# Shaping a minibinder for a DUF1905 protein

The target is a bacterial DUF1905 domain-containing protein. Its binding site spans strands bearing Tyr22, Gln52, Val54 and Ile62, bordered by Met18, Met56 and basic residues such as Arg37, Lys57 and Arg67.

Target sequence: MTSQKIKFQAKLLKNPDMDASYIEIPFDVEALFGKKRVLVDVLIDGFSYHGQLVRMKTECHILGVRREIRKSINKTYGDTVNIELKERIK

The binder has 92 residues and meets this site mainly through helices 2 and 4.

Starting binder: NRIIRRRLRRLRRRLRRRIRRYRKRKKKKAKNSRGKYFNIYLQFQESVDTSNPASVLAAIDGISQLLESVPEDEEEEGFEVIQAMIEWLMSQ

The two are predicted to dock like this:
């Protein structure tokens, strides 16, 4: 489980109050990983970064996609991104 | 950076003590923290230049200030967000 890469597409969503973006995770993170918060290695359109899957009183888990990352892949709110996740083992 | 790692471990220990005390004291009814703590979490990640040690140290100070300011009726959501912020920062 913890060594698997998970691939999916997602839409970049905008936080309504600020220039901050996230994606919604389209599967049950707790069921798959057995924990509420999961540190992940992310590939987003081929760009690599260290992310975190969290649920903030939201229906699904989310993954933050900082401005630096959005600029690196030349995408913005409303665009579709290709995601690969792997749980980060310390 | 050894100083940053030490500061983060100490901050995490403080949070754990607060969570234990909260769990012993009382139940809290849910408050609408979705907008507030969701915004805090995302803004925190946007504000940190993870390649700049001074920025990371300032972020740790910011988390410390947040921990001291969480109202009692928001402790469950607030402490969970703070833990997520610490974990994220340590992973960078």
């Amino acid at each position: 489980m913890t060594s698997q890469k998970i691939k999916f597409q997602a839409k970049l969503l905008k936080n309504p109050d600020m220039d901050a973006s996230y994606i919604e995770i389209p599967f049950d993170v707790e069921a798959l990983f057995g924990k509420k918060r999961v540190l992940v290695d992310v590939l987003i359109d081929g760009f690599s970064y260290h992310g975190q899957l969290v649920r903030m009183k939201t229906e699904c888990h989310i993954l933050g996609v900082r401005r630096e990352i959005r600029k690196s892949i030349n995408k913005t709110y409303g665009d579709t991104v290709n995601i690969e996740l792997k749980e980060r083992i310390k | 950076n050894r100083i940053i790692r030490r500061r983060l471990r100490r901050l995490r220990r403080r949070l754990r003590r607060r969570i234990r005390r909260y769990r012993k004291r009382k139940k809290k009814k849910a408050k609408n923290s979705r907008g507030k703590y969701f915004n805090i979490y995302l803004q925190f990640q946007e504000s940190v230049d993870t390649s700049n040690p001074a920025s990371v140290l300032a972020a740790i100070d910011g988390i410390s200030q947040l921990l001291e300011s969480v109202p009692e009726d928001e402790e469950e959501e607030g402490f969970e967000v703070i833990q997520a912020m610490i974990e994220w920062l340590m992973s960078q």

Each step makes substitutions in the parent sequence, meaning the best binder so far. All structures and outcomes here are computed predictions, untested by experiment.

## Helix 2 and the target's arginine patch

Is the Arg34Lys/Glu46Lys/Glu77Ala variant better, worse or tied with the starting binder?

Result: Predicted to be far worse. Binder Glu46 forms salt bridges with target Arg67 and Arg70. Lysine reaches the backbone of target Asp19 but puts a positive charge beside Arg67, suggesting repulsion.

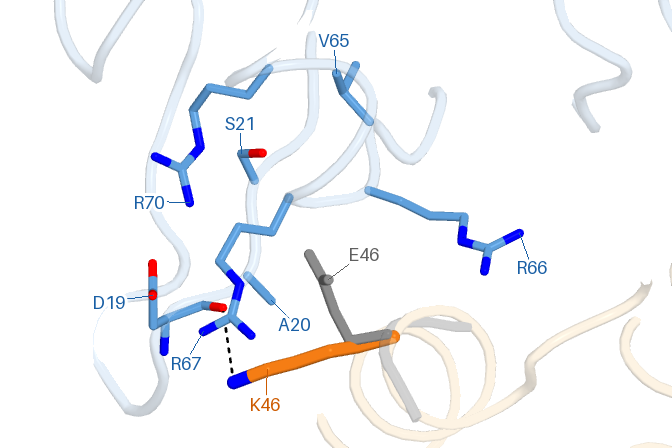
Glu46Lys, with the old side chain gray, the new one orange, and target residues including Asp19, Arg67 and Arg70 blue. Dashes in these pictures mark polar contacts in a single prediction; a bond that most other predictions lack is treated as absent in the text.

If built, would Phe38Tyr/Leu42Tyr/Glu46Asp beat the parent sequence?

Result: Probably not; it is expected to fall far short. The shorter aspartate keeps a hydrogen bond to the target's Arg67 backbone but loses the salt bridges. Neither new tyrosine retains contact with target Tyr22.

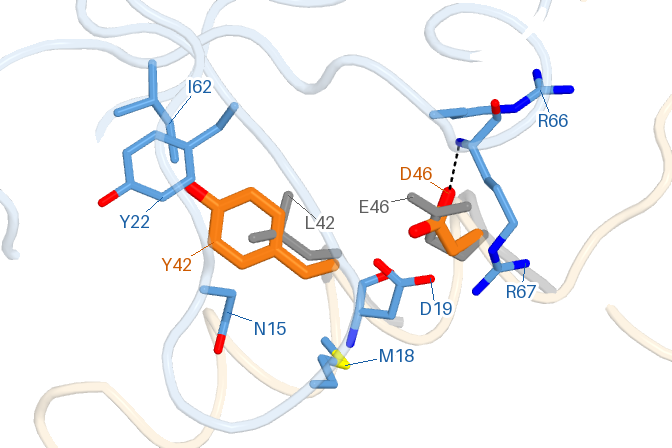
Glu46Asp and Leu42Tyr, with target Tyr22, Ile62 and Arg67.

Would Glu46Ser/Thr50Tyr/Glu87Phe improve the binder?

Result: Probably not; it looks far worse in the prediction. Serine only grazes target Arg66, and binder Tyr50 finds no steady partner. Phe87 gains contact with target Leu39 but gives up a salt bridge to Arg37.

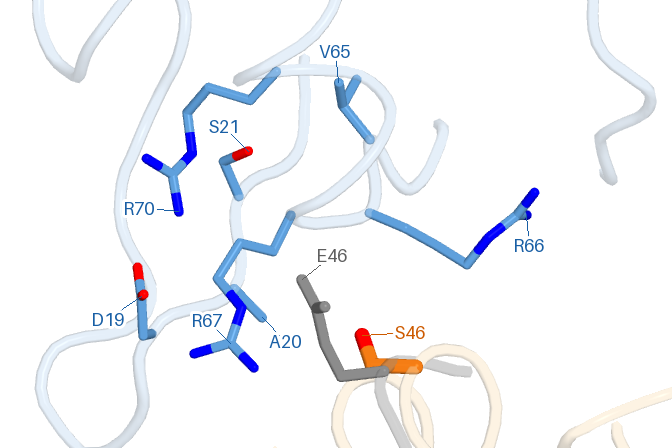
Glu46Ser, with target Arg66, Arg67 and Arg70.

Does the design bind better with Arg34Lys/Tyr41Phe/Glu46Val?

Result: No, predicted binding is far worse. Valine cannot make glutamate's polar contacts. Binder Phe41 still rests against target Val54 and Met56 but, lacking a hydroxyl, loses the hydrogen bond to Gln52.

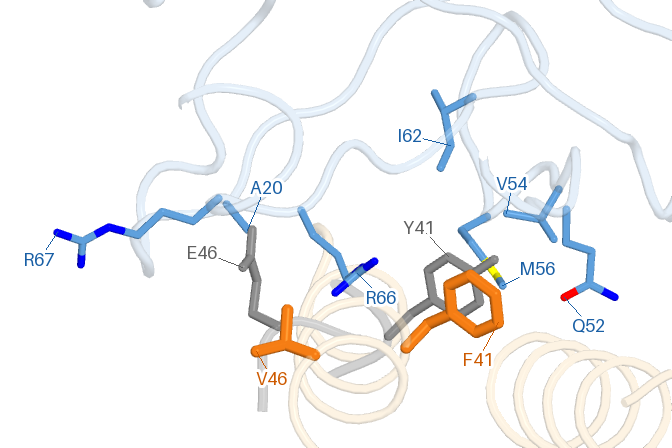
Glu46Val and Tyr41Phe, with target Gln52, Val54, Met56 and Arg66.

## Around the target's methionines

How does Leu42Phe/Glu77Leu/Trp88Phe rate: better, worse or tied?

Result: Better, by prediction, and it becomes the parent sequence. Binder Phe42 adds contacts with target Met18 and Ile62, Leu77 reaches target Met56, and Phe88 stays against target Gln52. Extra nonpolar packing may outweigh losses such as binder Glu46's salt bridge to target Arg70, though no single substitution can be credited.

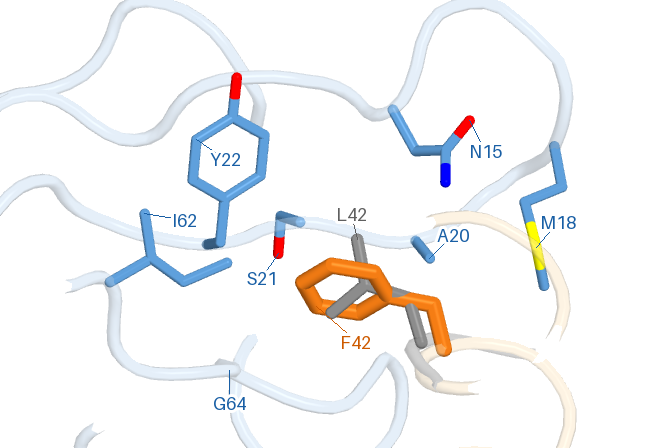
Leu42Phe, with target Met18, Ala20, Tyr22 and Ile62.

Would a binder carrying Leu77Gln/Val81Ile/Gln83Leu outdo this new parent?

Result: Probably not; it is modelled as much worse. Polar Gln77 loses contact with target Met56, which may be part of the cost. Binder Ile81 and Leu83 keep their predecessors' partners.

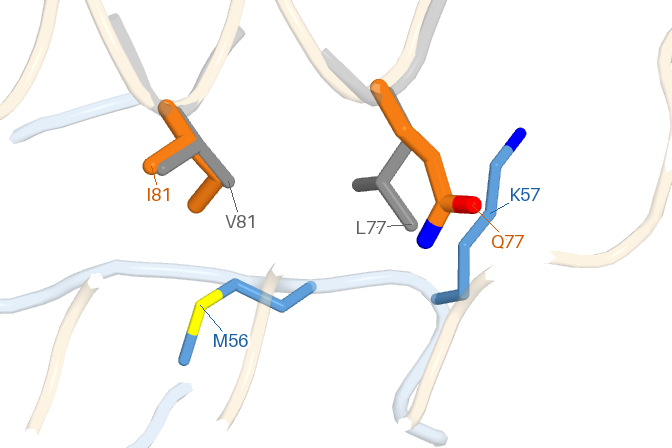
Leu77Gln and Val81Ile, with target Met56 and Lys57.

## Polar contacts on both helices

Would Glu46Asp/Glu87Leu/Phe88Met make the binder better?

Result: Probably not; the prediction is far worse. Asp46 loses the hydrogen bond to the target's Arg67 backbone, and Leu87 cannot form a salt bridge with target Arg37. Target Gln52 only brushes Met88 and loses its hydrogen bond to binder Tyr41.

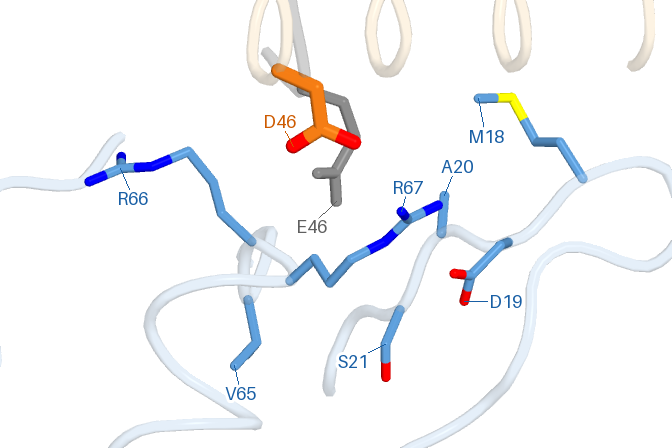
Glu46Asp, with target Asp19, Arg66 and Arg67.

Is binding stronger with Tyr41Gln/Glu46Gln/Glu87Lys?

Result: No, it is predicted to be far worse. The binder cannot be placed reliably, so its new contacts are unknown. Removing an aromatic ring, neutralizing one acid and reversing another's charge plausibly suits this basic site poorly.

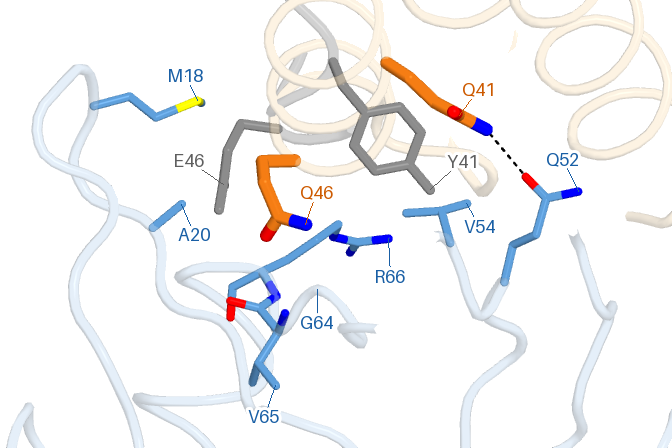
Glu46Gln and Tyr41Gln, with target Gln52, Val54 and Arg66.

## Helix 4 and its neighbors

Is Glu76Met/Leu77Gln/Ala84Met better, worse or a tie?

Result: Far worse, as modelled. Met84 gains packing against target Arg37, Val54 and Met56, but binder positions 77 and 81 lose Met56, and position 76 loses its salt bridge to target Lys57. Bulk at 84 may displace neighboring contacts.

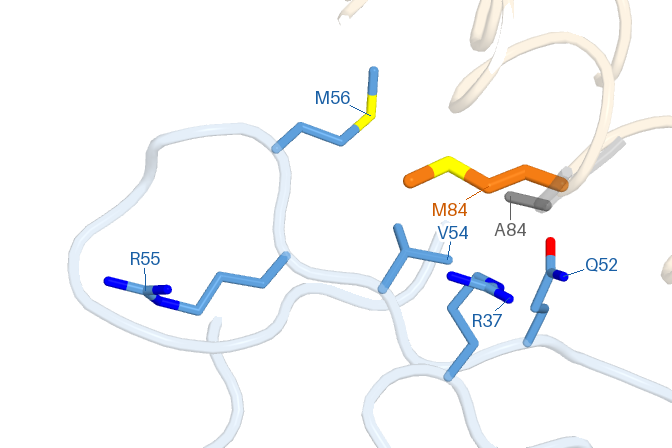
Ala84Met, with target Arg37, Val54 and Met56.

Assuming Phe42Ile/Glu76Asp/Gln83Glu were made, would it beat the parent sequence?

Result: Probably not; it is expected to fall short. Asp76 keeps the salt bridge to target Lys57, and Glu83 adds one to target Arg37. The smaller Ile42 loses target Met18, however, which may outweigh the gain.

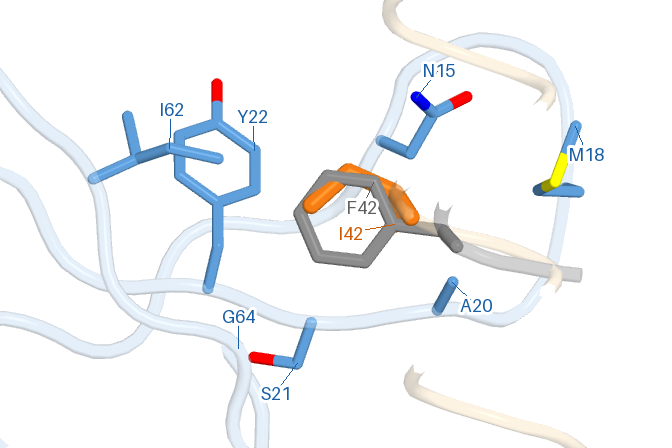
Phe42Ile, with target Met18, Ala20 and Tyr22.

Would Gln43Asn/Glu87Met/Gln92Trp help?

Result: Probably not; the computed outcome is far worse. Trp92 settles against target His50, but the shorter Asn43 scarcely reaches target Met18. Met87 gives up the salt bridge to target Arg37, and binder Tyr41 loses its hydrogen bond to target Gln52.

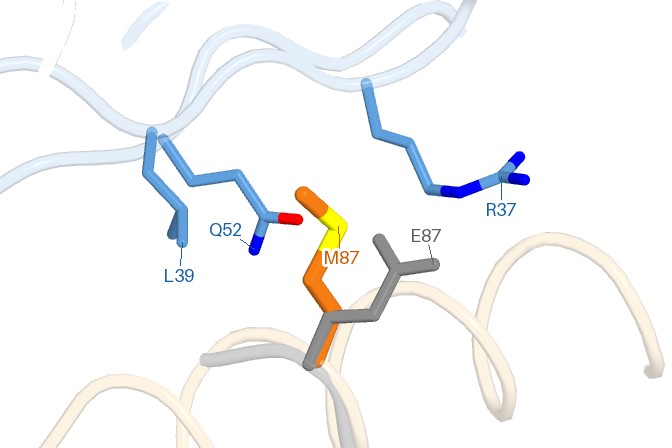
Glu87Met, with target Arg37, Leu39 and Gln52.

Does Glu76Tyr/Val81Thr/Ala84Trp strengthen binding?

Result: No, modelled binding is far worse. Trp84 spreads across the target around Val54, while binder Leu77 loses target Met56 and Thr81 only skims it. The salt bridge to target Lys57 also goes. Crowding at 84 is again a possible cause.

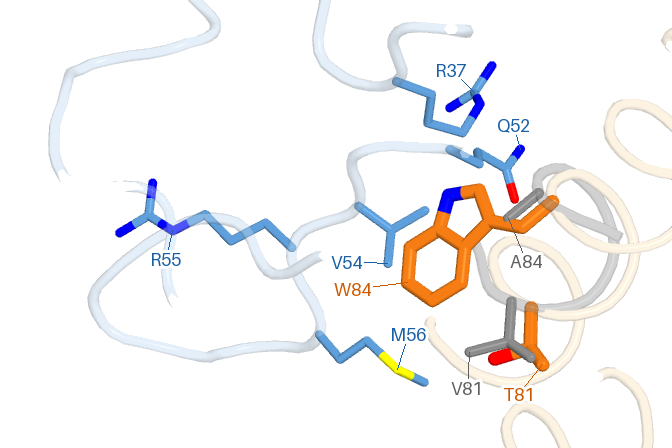
Ala84Trp and Val81Thr, with target Arg37, Val54, Arg55 and Met56.

## The central face and its rim

Where does Phe38Tyr/Glu46Phe/Phe88Trp land: better, worse or tied?

Result: Far worse, by prediction. The modelled complex is too uncertain for contacts to explain this, although a phenylalanine side chain cannot replace binder Glu46's hydrogen bond to the target's Arg67 backbone.

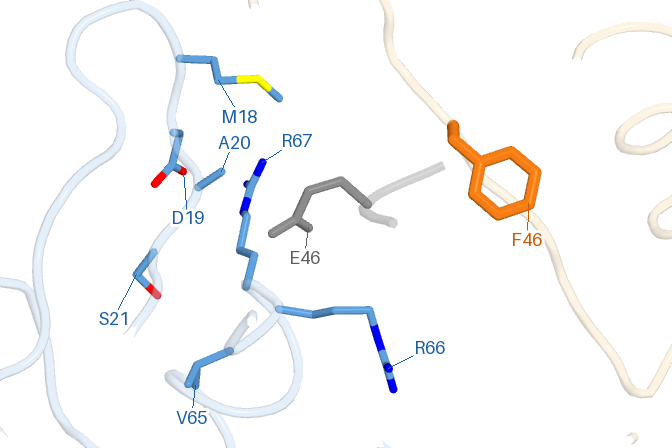
Glu46Phe laid onto the parent's pose, with target Arg66 and Arg67.

If built, would Gln45Leu/Leu77Glu/Gln83Glu outperform the parent sequence?

Result: Probably not; it is predicted to trail badly. Glu83 gains a salt bridge to target Arg37, but Glu77 loses target Met56, and binder Glu76 no longer pairs with target Lys57. Leu45 makes only glancing contacts. Position 77 seems to suit a larger nonpolar side chain.

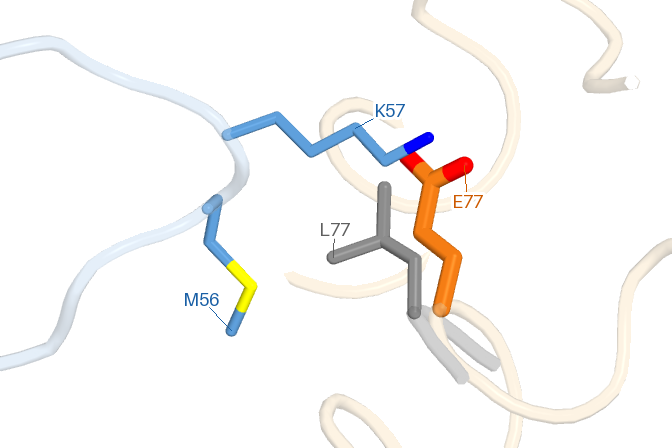
Leu77Glu, with target Met56 and Lys57.

Would Phe38Met/Val48Leu/Phe79Leu improve the binder?

Result: Probably, yes; it is predicted to be better and becomes the parent sequence. Met38 keeps target Met56 but drops the ring's contacts with Asn15, Tyr22 and Ile62. Binder Phe42 picks up target Asn15, while Leu48 and Leu79 have no lasting target partners. These contacts do not readily explain the gain.

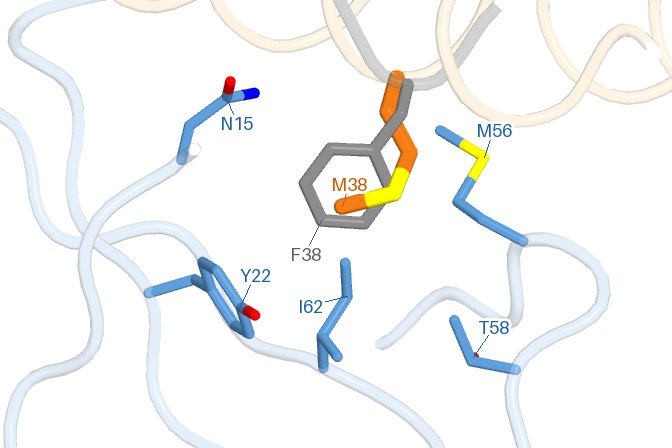
Phe38Met, with target Asn15, Tyr22, Met56 and Ile62.

Does the design bind better with Tyr37Glu/Phe42Leu/Ala84Val?

Result: No, expected binding is far worse. Binder Glu37 lies against target Met56 and Lys57, but Leu42 loses target Met18 and Ala20. Target Gln52 also loses its hydrogen bonds to binder Tyr41 and the backbone at 84, perhaps because valine needs more room.

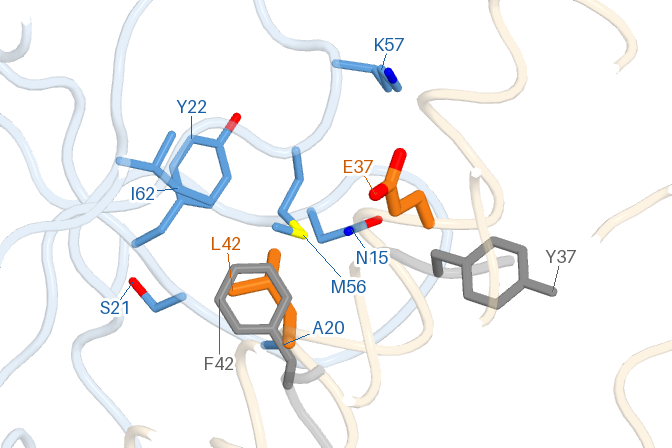
Phe42Leu and Tyr37Glu, with target Ala20, Tyr22, Met56 and Lys57.

## The whole interface

The best design combines Leu42Phe/Glu77Leu/Trp88Phe with Phe38Met/Val48Leu/Phe79Leu and is predicted to be far better than the start, with a confidently modelled interface.

Final binder: NRIIRRRLRRLRRRLRRRIRRYRKRKKKKAKNSRGKYMNIYFQFQESLDTSNPASVLAAIDGISQLLESVPEDEEELGLEVIQAMIEFLMSQ

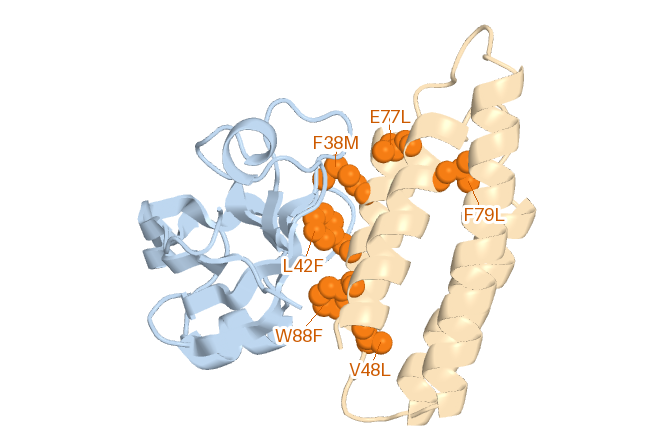
The final complex, with the target pale blue, the binder pale orange and side chains that differ from the start as orange spheres.

Because substitutions come in groups, preferences at single positions are inferences. On binder helix 2, the predictions favor glutamate at 46, long enough to lie along target Arg66 and Arg67 while hydrogen bonding to the backbone. They also favor tyrosine at 41, whose hydroxyl meets target Gln52, and phenylalanine at 42 against target Met18, Ala20 and Tyr22.

Around target Met56, they favor the binder's nonpolar Met38, Leu77 and Val81. Helix 4 does best with a small alanine at 84 and acids at 76, 80 and 87, paired with target Lys57, Lys36 and Arg37 respectively.

The predictions argue against shortening Glu46, removing or reversing the charge at 46 or 87, shrinking Phe42, making position 77 polar, or enlarging Ala84.